Mutations at the interface between a minibinder and bacterial TsaB

The binder covers a largely helical surface, with its adjoining loops, on bacterial TsaB, the type 1 dimerization subunit of the tRNA (adenosine(37)-N6)-threonylcarbamoyltransferase complex. It has 89 residues and meets this surface mainly through its first and third helices. All structures and binding effects here are computed rather than measured, and may be mistaken.

Target sequence: MILTIRTDKPESEIGLFDSHTKVAYQSWYAHRQLAETIHHRISIILEDNNKTLGDISGIVVYKGPGSFTGLRIGMSVANALAYSMDVPIVAQSGADWTGKGIDALQNGQNENSITPEYGSAANITKPRK

Starting binder sequence: QRRFRIDVDTPRGRQFVRTNRRLFEEMLREAREKGQFDEELRSFSRLLIKYIFNPLLVAVGSEVIAAGISGDRELFEKLKERFEKLVKQ

Predicted complex (target, then binder):
Amino acid sequence: MILTIRTDKPESEIGLFDSHTKVAYQSWYAHRQLAETIHHRISIILEDNNKTLGDISGIVVYKGPGSFTGLRIGMSVANALAYSMDVPIVAQSGADWTGKGIDALQNGQNENSITPEYGSAANITKPRK
Amino acid sequence: QRRFRIDVDTPRGRQFVRTNRRLFEEMLREAREKGQFDEELRSFSRLLIKYIFNPLLVAVGSEVIAAGISGDRELFEKLKERFEKLVKQ
């Protein structure tokens, strides 16, 4: 199973994919509570689908554009999950970010840990004034 | 488990530490630029860096910083207390 994570807005999203087939999806209002709630939400989505953390074989993260603080928190959480479960992680953007991420994982790509790109998330906060 | 450890003797562990330190430094830089960086947030950020090797503490610590950036003192104190409880395990 592939776990997908998107945290660019106050409403956060997770999904479970079997290859390119979305088998589960959950969103919740995580504003200011993302780290507190996301682990529980992942446990619920897995249990509801008769899965465990051990069934996760990779992680796809949305890397923006969006709320810089929310994206960085989501990336920090995703990096921690990938490390502790010893699974590959990739970050993608755009409307087809999940499909592109799954393709990357299937091609053996692993970023190991992710950060925002220069010109996407970090640079927009305070252009020159 | 009871203690999460990152193995800094491996390239993967070193990359995790480097990457997550950069994420926190960028969040703190943003807070300073917005005028939302106070002494309590600065003090906590120095504490969090000492535990950058623990993935669970990294995730919880990120939310402490976010609450500090938002100016929600009640949430900041609640989350910081949770962070400190986890450190003692």

Each candidate is made from, and compared with, the current lead, initially the starting binder. Mutated residues always belong to the binder, and the residues they contact to the target.

The first candidate combines Phe24 to Val, Glu63 to Phe and Leu75 to Gln. Phe24 has no steady contact, Glu63 hydrogen-bonds to the target backbone at Leu34 and Ala35, and Leu75 rests against Arg32. Introduce these mutations and the prediction is a decline in binding. No reliable complex emerges, though phenylalanine's inability to make glutamate's hydrogen bonds is a plausible cause.

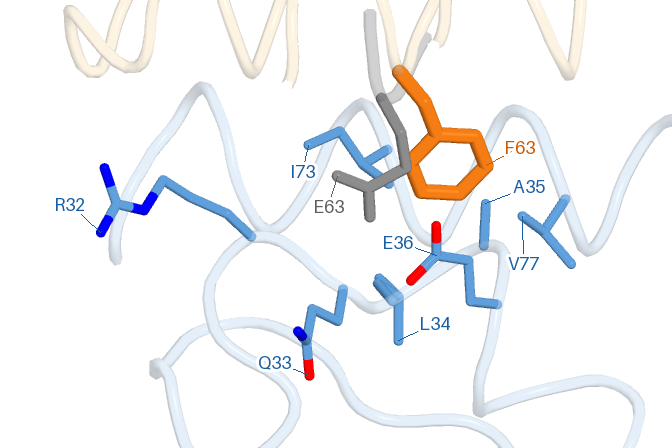
Glu63 to Phe, with the old side chain gray, the new one orange, and target residues including Leu34 and Ala35 blue. Each close-up shows one of several predicted models, with close polar atoms joined by dashes; the discussion ignores those that don't recur across predictions.

The next candidate pairs Gly13 to Ile with Glu26 to Trp in helix 1, where Gly13 grazes target Tyr83 and Glu26 lies against Arg72. With both present, the binder's hold is expected to loosen. Its placement becomes uncertain, and either enlarged side chain could crowd the interface.

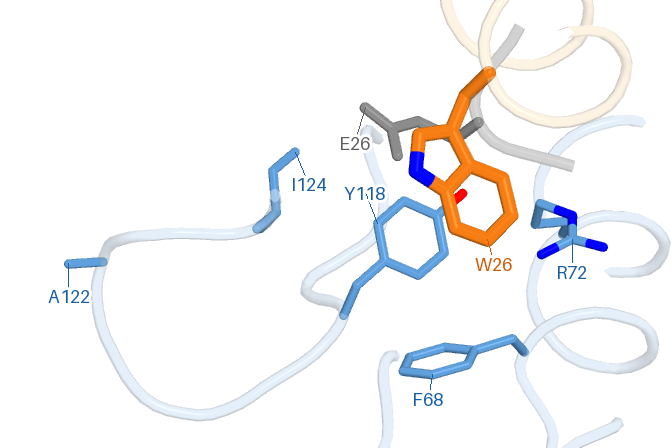
Glu26 to Trp near target Phe68, Arg72 and Tyr118.

Glu26 to Trp is then joined by Arg12 to Met and Leu79 to His. Glu26 adjoins target Arg72, Arg12 forms a salt bridge with Asp86 and bonds to the backbone of Ala82 and Tyr83, and Leu79 brushes Arg32 and Glu36. This set weakens predicted affinity. No dependable binding mode appears; removing two charges that complement the target may contribute.

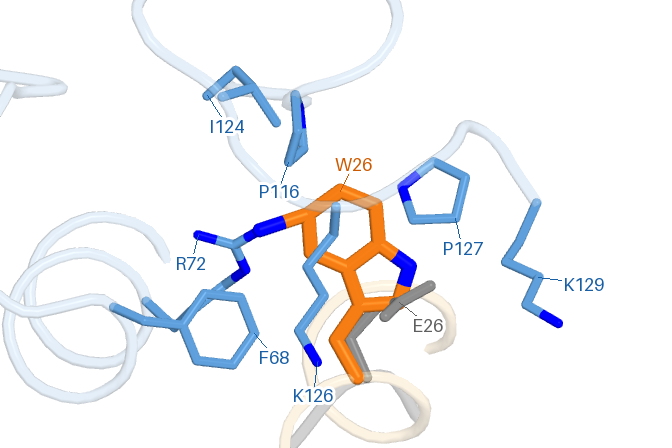
Glu26 to Trp beside target Phe68, Arg72 and Pro116.

Asn20 to Gln and Met27 to Leu alter helix 1, where Asn20 only skims target Ser76 and Asn79, and Met27 contacts Arg72 and Ile73. Introducing the pair brings an improvement in modelled binding, and this candidate becomes the current lead. Gln20 hydrogen-bonds to Ser76 and Asn79, while Leu27 meets Thr69 and Arg72. Glutamine's extra carbon probably brings its amide within reach, although neither mutation is tested alone.

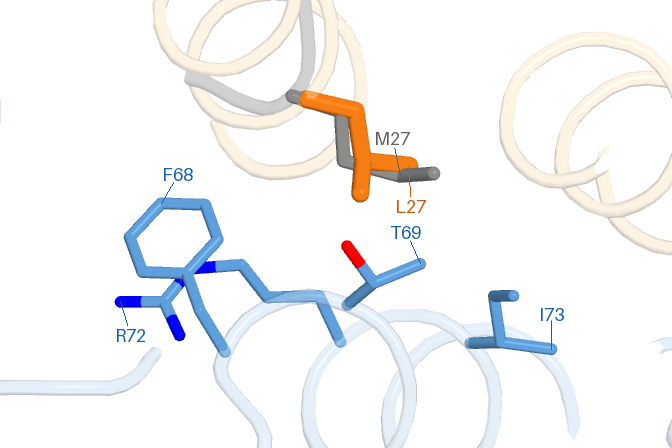
Met27 to Leu among target Thr69, Arg72 and Ile73.

Another candidate carries Arg12 to Glu, Glu26 to Asp and Ser70 to Ala. Arg12 and Glu26 form salt bridges with target Asp86 and Arg72, respectively, and Ser70 hydrogen-bonds to Arg32. Provided all three are present, the hold is predicted to tighten, and they are carried forward. Asp26 keeps the bridge and lies against both Phe68 and Arg72, whereas Glu12 and Ala70 hardly reach the target. The shorter acid may seat helix 1 better, since binder Gln15 and Thr19 gain hydrogen bonds to target Ser113.

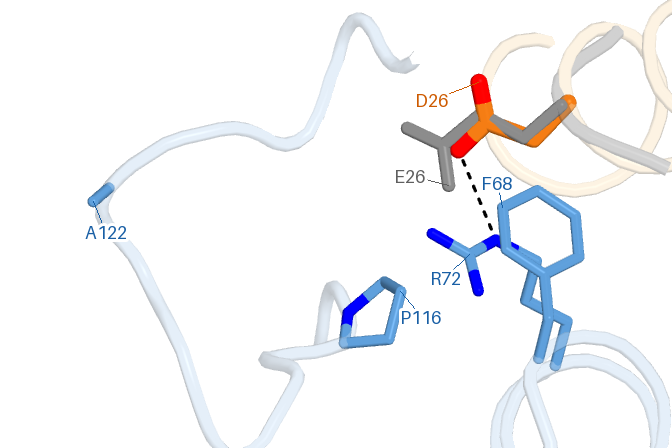
Glu26 to Asp beside target Phe68 and Arg72.

Thr19 to Ile, Arg22 to Glu and Pro55 to Ile follow. Thr19 hydrogen-bonds to target Ser113, and Arg22 grazes Thr115. Pro55, in helix 3, contacts Ala80, Leu81 and Ser84 and bonds through its backbone to His39. The combination lowers computed affinity. Ile19 touches Ser113 and Thr115, but the hydrogen bonds at positions 19 and 55 disappear, as do those of binder Gln15. These polar losses may outweigh the new contacts.

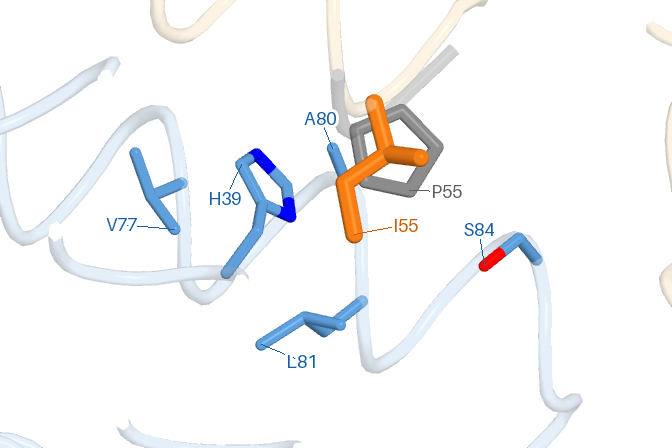
Pro55 to Ile near target His39, Val77, Ala80 and Leu81.

Pro55 to Ile is also tried with Leu75 to Met, replacing the proline over target Ala80 and the helix 4 leucine against Arg32. Make both mutations and predicted binding declines. Ile55 keeps the proline's packing partners but lacks the His39 bond, and Met75 scarcely reaches Gln33. Proline's rigid ring may set a useful backbone shape here.

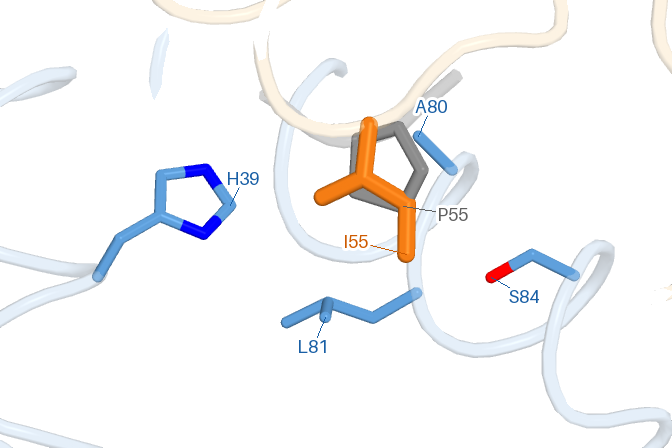
Pro55 to Ile with target His39, Ala80, Leu81 and Ser84.

Gln15 to Met and Leu27 to Tyr come next. Gln15 hydrogen-bonds along the target loop from Glu111 to Ser113, and Leu27 sits against Thr69 and Arg72. With these in place, the modelled hold loosens greatly. The binder cannot be placed with confidence. Methionine lacks glutamine's bonding amide, and tyrosine may be too large for the leucine site.

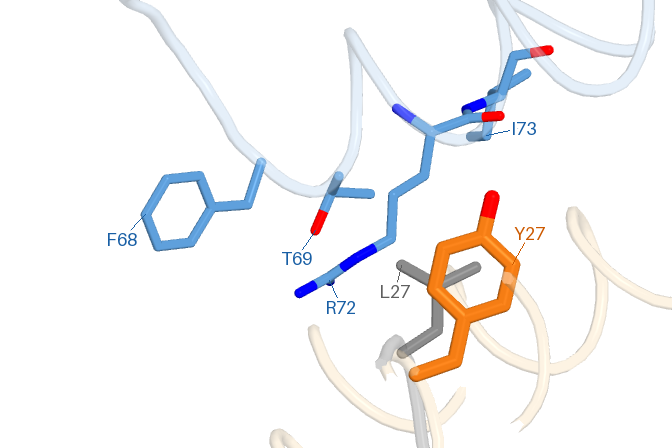
Leu27 to Tyr among target Phe68, Thr69, Arg72 and Ile73.

Gln1 to Met and Glu63 to Met change a terminal residue without steady contacts and the glutamate bonded to the backbone of target Leu34 and Ala35. The pair sharply weakens predicted affinity. No trustworthy complex results. As with phenylalanine earlier, this suggests that position 63 needs a hydrogen-bond acceptor.

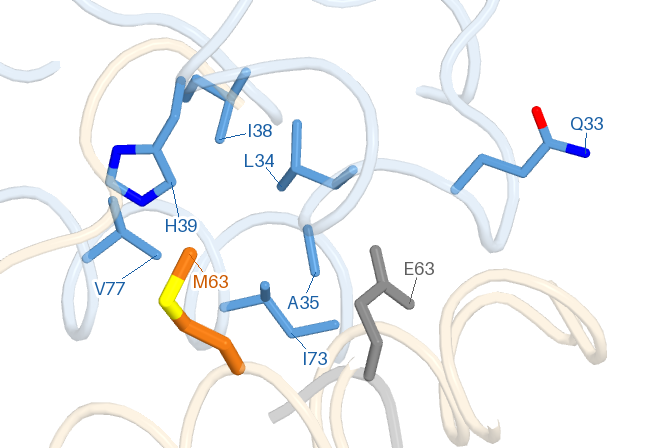
Glu63 to Met, overlaid on the earlier design's pose, near target Gln33, Leu34 and Ala35.

The next candidate has Ile6 to Val, Gln20 to His and Leu75 to Met. Ile6 contacts target Tyr83, Gln20 bonds to Asn79 and the Ser76 backbone, and Leu75 meets Arg32. Introduce all three and computed binding improves, giving a new current lead. Val6 and Met75 keep the same partners, while His20 lies against Ser76 and Asn79 and retains the Asn79 bond. Its ring may usefully combine packing with polarity, and a new backbone hydrogen bond from binder Arg3 to target Ser84 may also help.

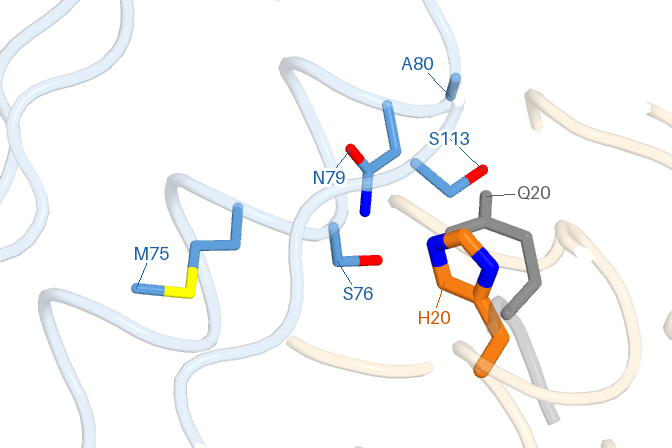
Gln20 to His beside target Ser76 and Asn79.

Gln15 to Arg and Pro55 to Asn replace the glutamine bonded to target Glu111, Asn112 and Ser113 and the proline on Ala80. When both are present, the hold is expected to loosen markedly. Arg15 keeps the backbone bonds to Glu111 and Ser113 but loses Asn112, and Asn55 still meets Ala80. Binder Arg3 loses contacts with Tyr83 and Ser84, so the disturbance seems to spread beyond the mutated sites.

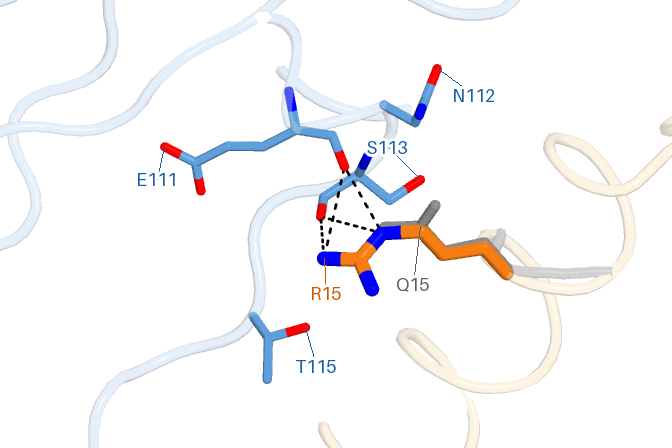
Gln15 to Arg near target Glu111, Asn112 and Ser113.

Thr19 to Ile is now paired with Ala59 to Ile. Thr19 rests on target Ser113 and Thr115, and Ala59, in helix 3, on Val77. These mutations greatly improve predicted affinity, and both enter the current lead. Ile19 adds contact with Ile114, while Ile59 reaches His39, Ala80 and Leu81. The larger hydrophobic side chains probably fill spare space. Ile19 also appeared in a poorer candidate, so its value may depend on the accompanying mutations.

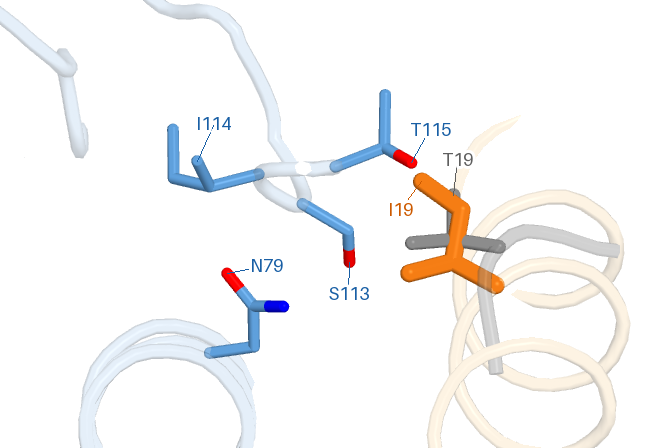
Thr19 to Ile beside target Ser113, Ile114 and Thr115.

Another candidate combines Ile19 to Ala, Ala66 to Asp and Leu79 to Ile. Ile19 spans target Ser113 to Thr115, Ala66 touches Ile73, and Leu79 meets Leu34 and Thr37. Introducing them gives a steep decline in modelled binding. The binder shifts, Ala19 loses Ile114, and Ile79 moves to Arg32. Asp66 gains a salt bridge with Arg32, but placing its charge against hydrophobic Ile73 may be costly.

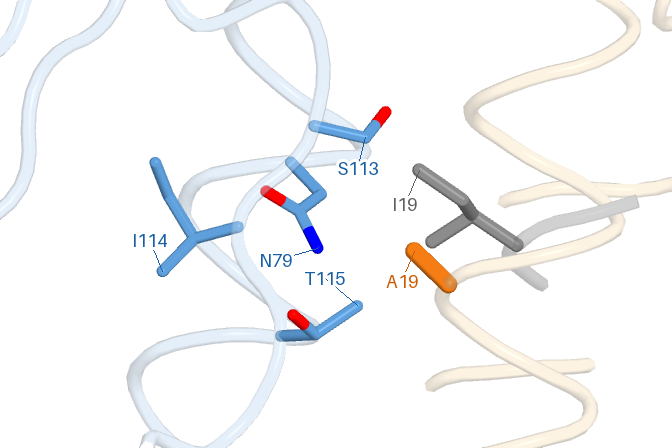
Ile19 to Ala near target Ser113, Ile114 and Thr115.

Asp26 to Ala comes with Ala70 to Ser. Asp26 adjoins target Phe68 and pairs with Arg72, whereas Ala70 merely brushes His31. With both mutations present, the predicted hold loosens substantially. No convincing arrangement is found, and loss of the charge facing Arg72 is the likelier cause.

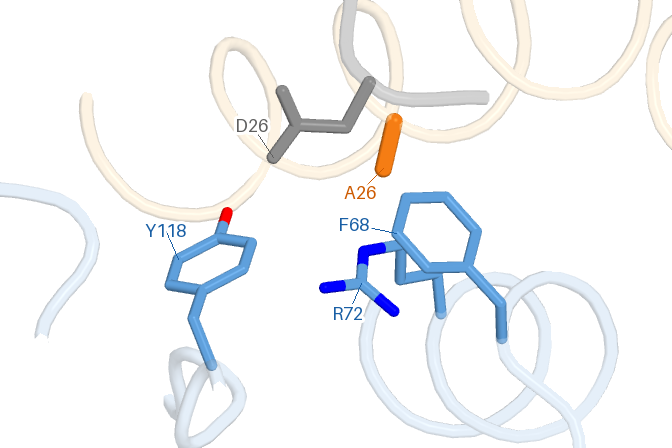
Asp26 to Ala, overlaid on the earlier design's pose, near target Phe68, Arg72 and Tyr118.

Asp26 to Glu and Val58 to Ala lengthen the acid at target Phe68 and Arg72 and trim the valine on Ala80. Together they strongly reduce computed affinity. The binder shifts, Glu26 keeps the salt bridge but leaves Phe68, and Ala58 only grazes Ser76. Retaining the charge is apparently insufficient; the longer acid, the lost valine packing or both may be responsible.

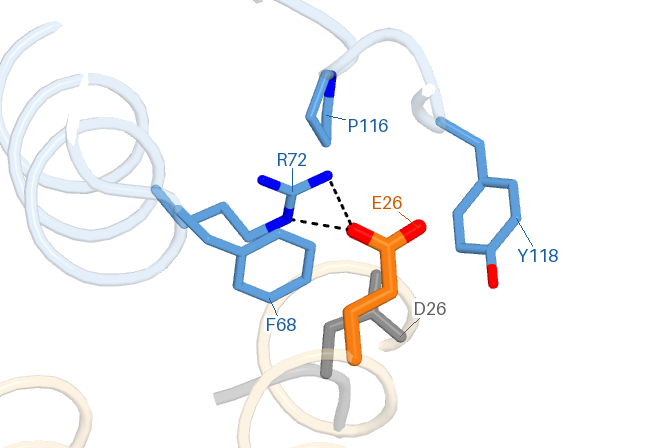
Asp26 to Glu beside target Phe68 and Arg72.

Arg3 to Ile is combined with Ile19 to Gln. Arg3, in the binder's opening loop, hydrogen-bonds to the backbone of target Tyr83 and Ser84 and bridges to Asp86, while Ile19 covers Ser113 to Thr115. Introduce these two and the prediction is a large fall in binding. The complex is poorly defined, perhaps because both a charged anchor and a hydrophobic contact are removed.

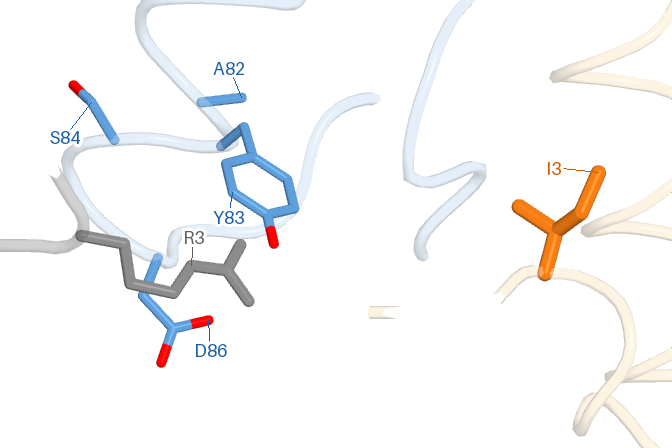
Arg3 to Ile, overlaid on the earlier design's pose, near target Tyr83, Ser84 and Asp86.

The best design overall is the candidate that added Thr19 to Ile and Ala59 to Ile. It also carries Val6, Glu12, His20, Asp26, Leu27, Ala70 and Met75, and is predicted to bind far better than the start, with a confidently modelled interface.

Final binder sequence: QRRFRVDVDTPEGRQFVRIHRRLFEDLLREAREKGQFDEELRSFSRLLIKYIFNPLLVIVGSEVIAAGIAGDREMFEKLKERFEKLVKQ

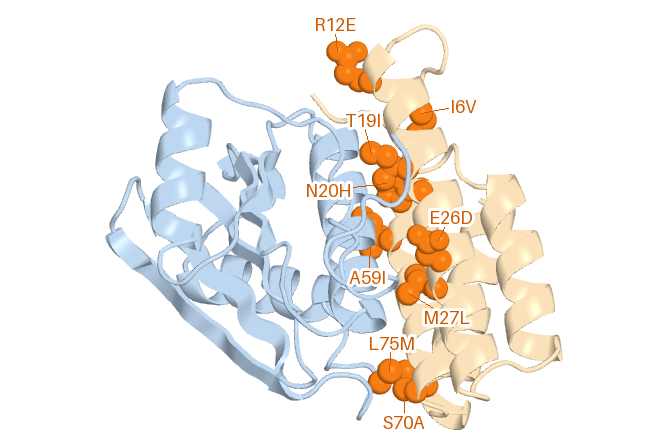
The final complex, with the target pale blue, the binder pale orange, and side chains that differ from the start as orange spheres.

Against this target, the predictions favor hydrophobic packing supported by well-placed polar groups, although grouped mutations leave individual contributions uncertain. On binder helix 1, they favor glutamine at 15 and isoleucine at 19 along the target loop from Glu111 to Thr115, histidine at 20 against Ser76 and Asn79, a short acid at 26 for Arg72, and leucine at 27 beside Thr69 and Ile73. On helix 3, they favor proline at 55, branched hydrophobic residues at 58 and 59 around target Ala80, and glutamate at 63, which in the final model bonds to the backbone of Ile38 and His39. Binder Arg3, Val6 and Phe16 surround target Tyr83, with the arginine also pairing with Asp86. The predictions discourage bulky aromatics at binder positions 26 and 27, nonpolar replacements at 3, 15, 26 and 63, alanine or glutamine at 19, an acid at 66, and loss of the proline at 55.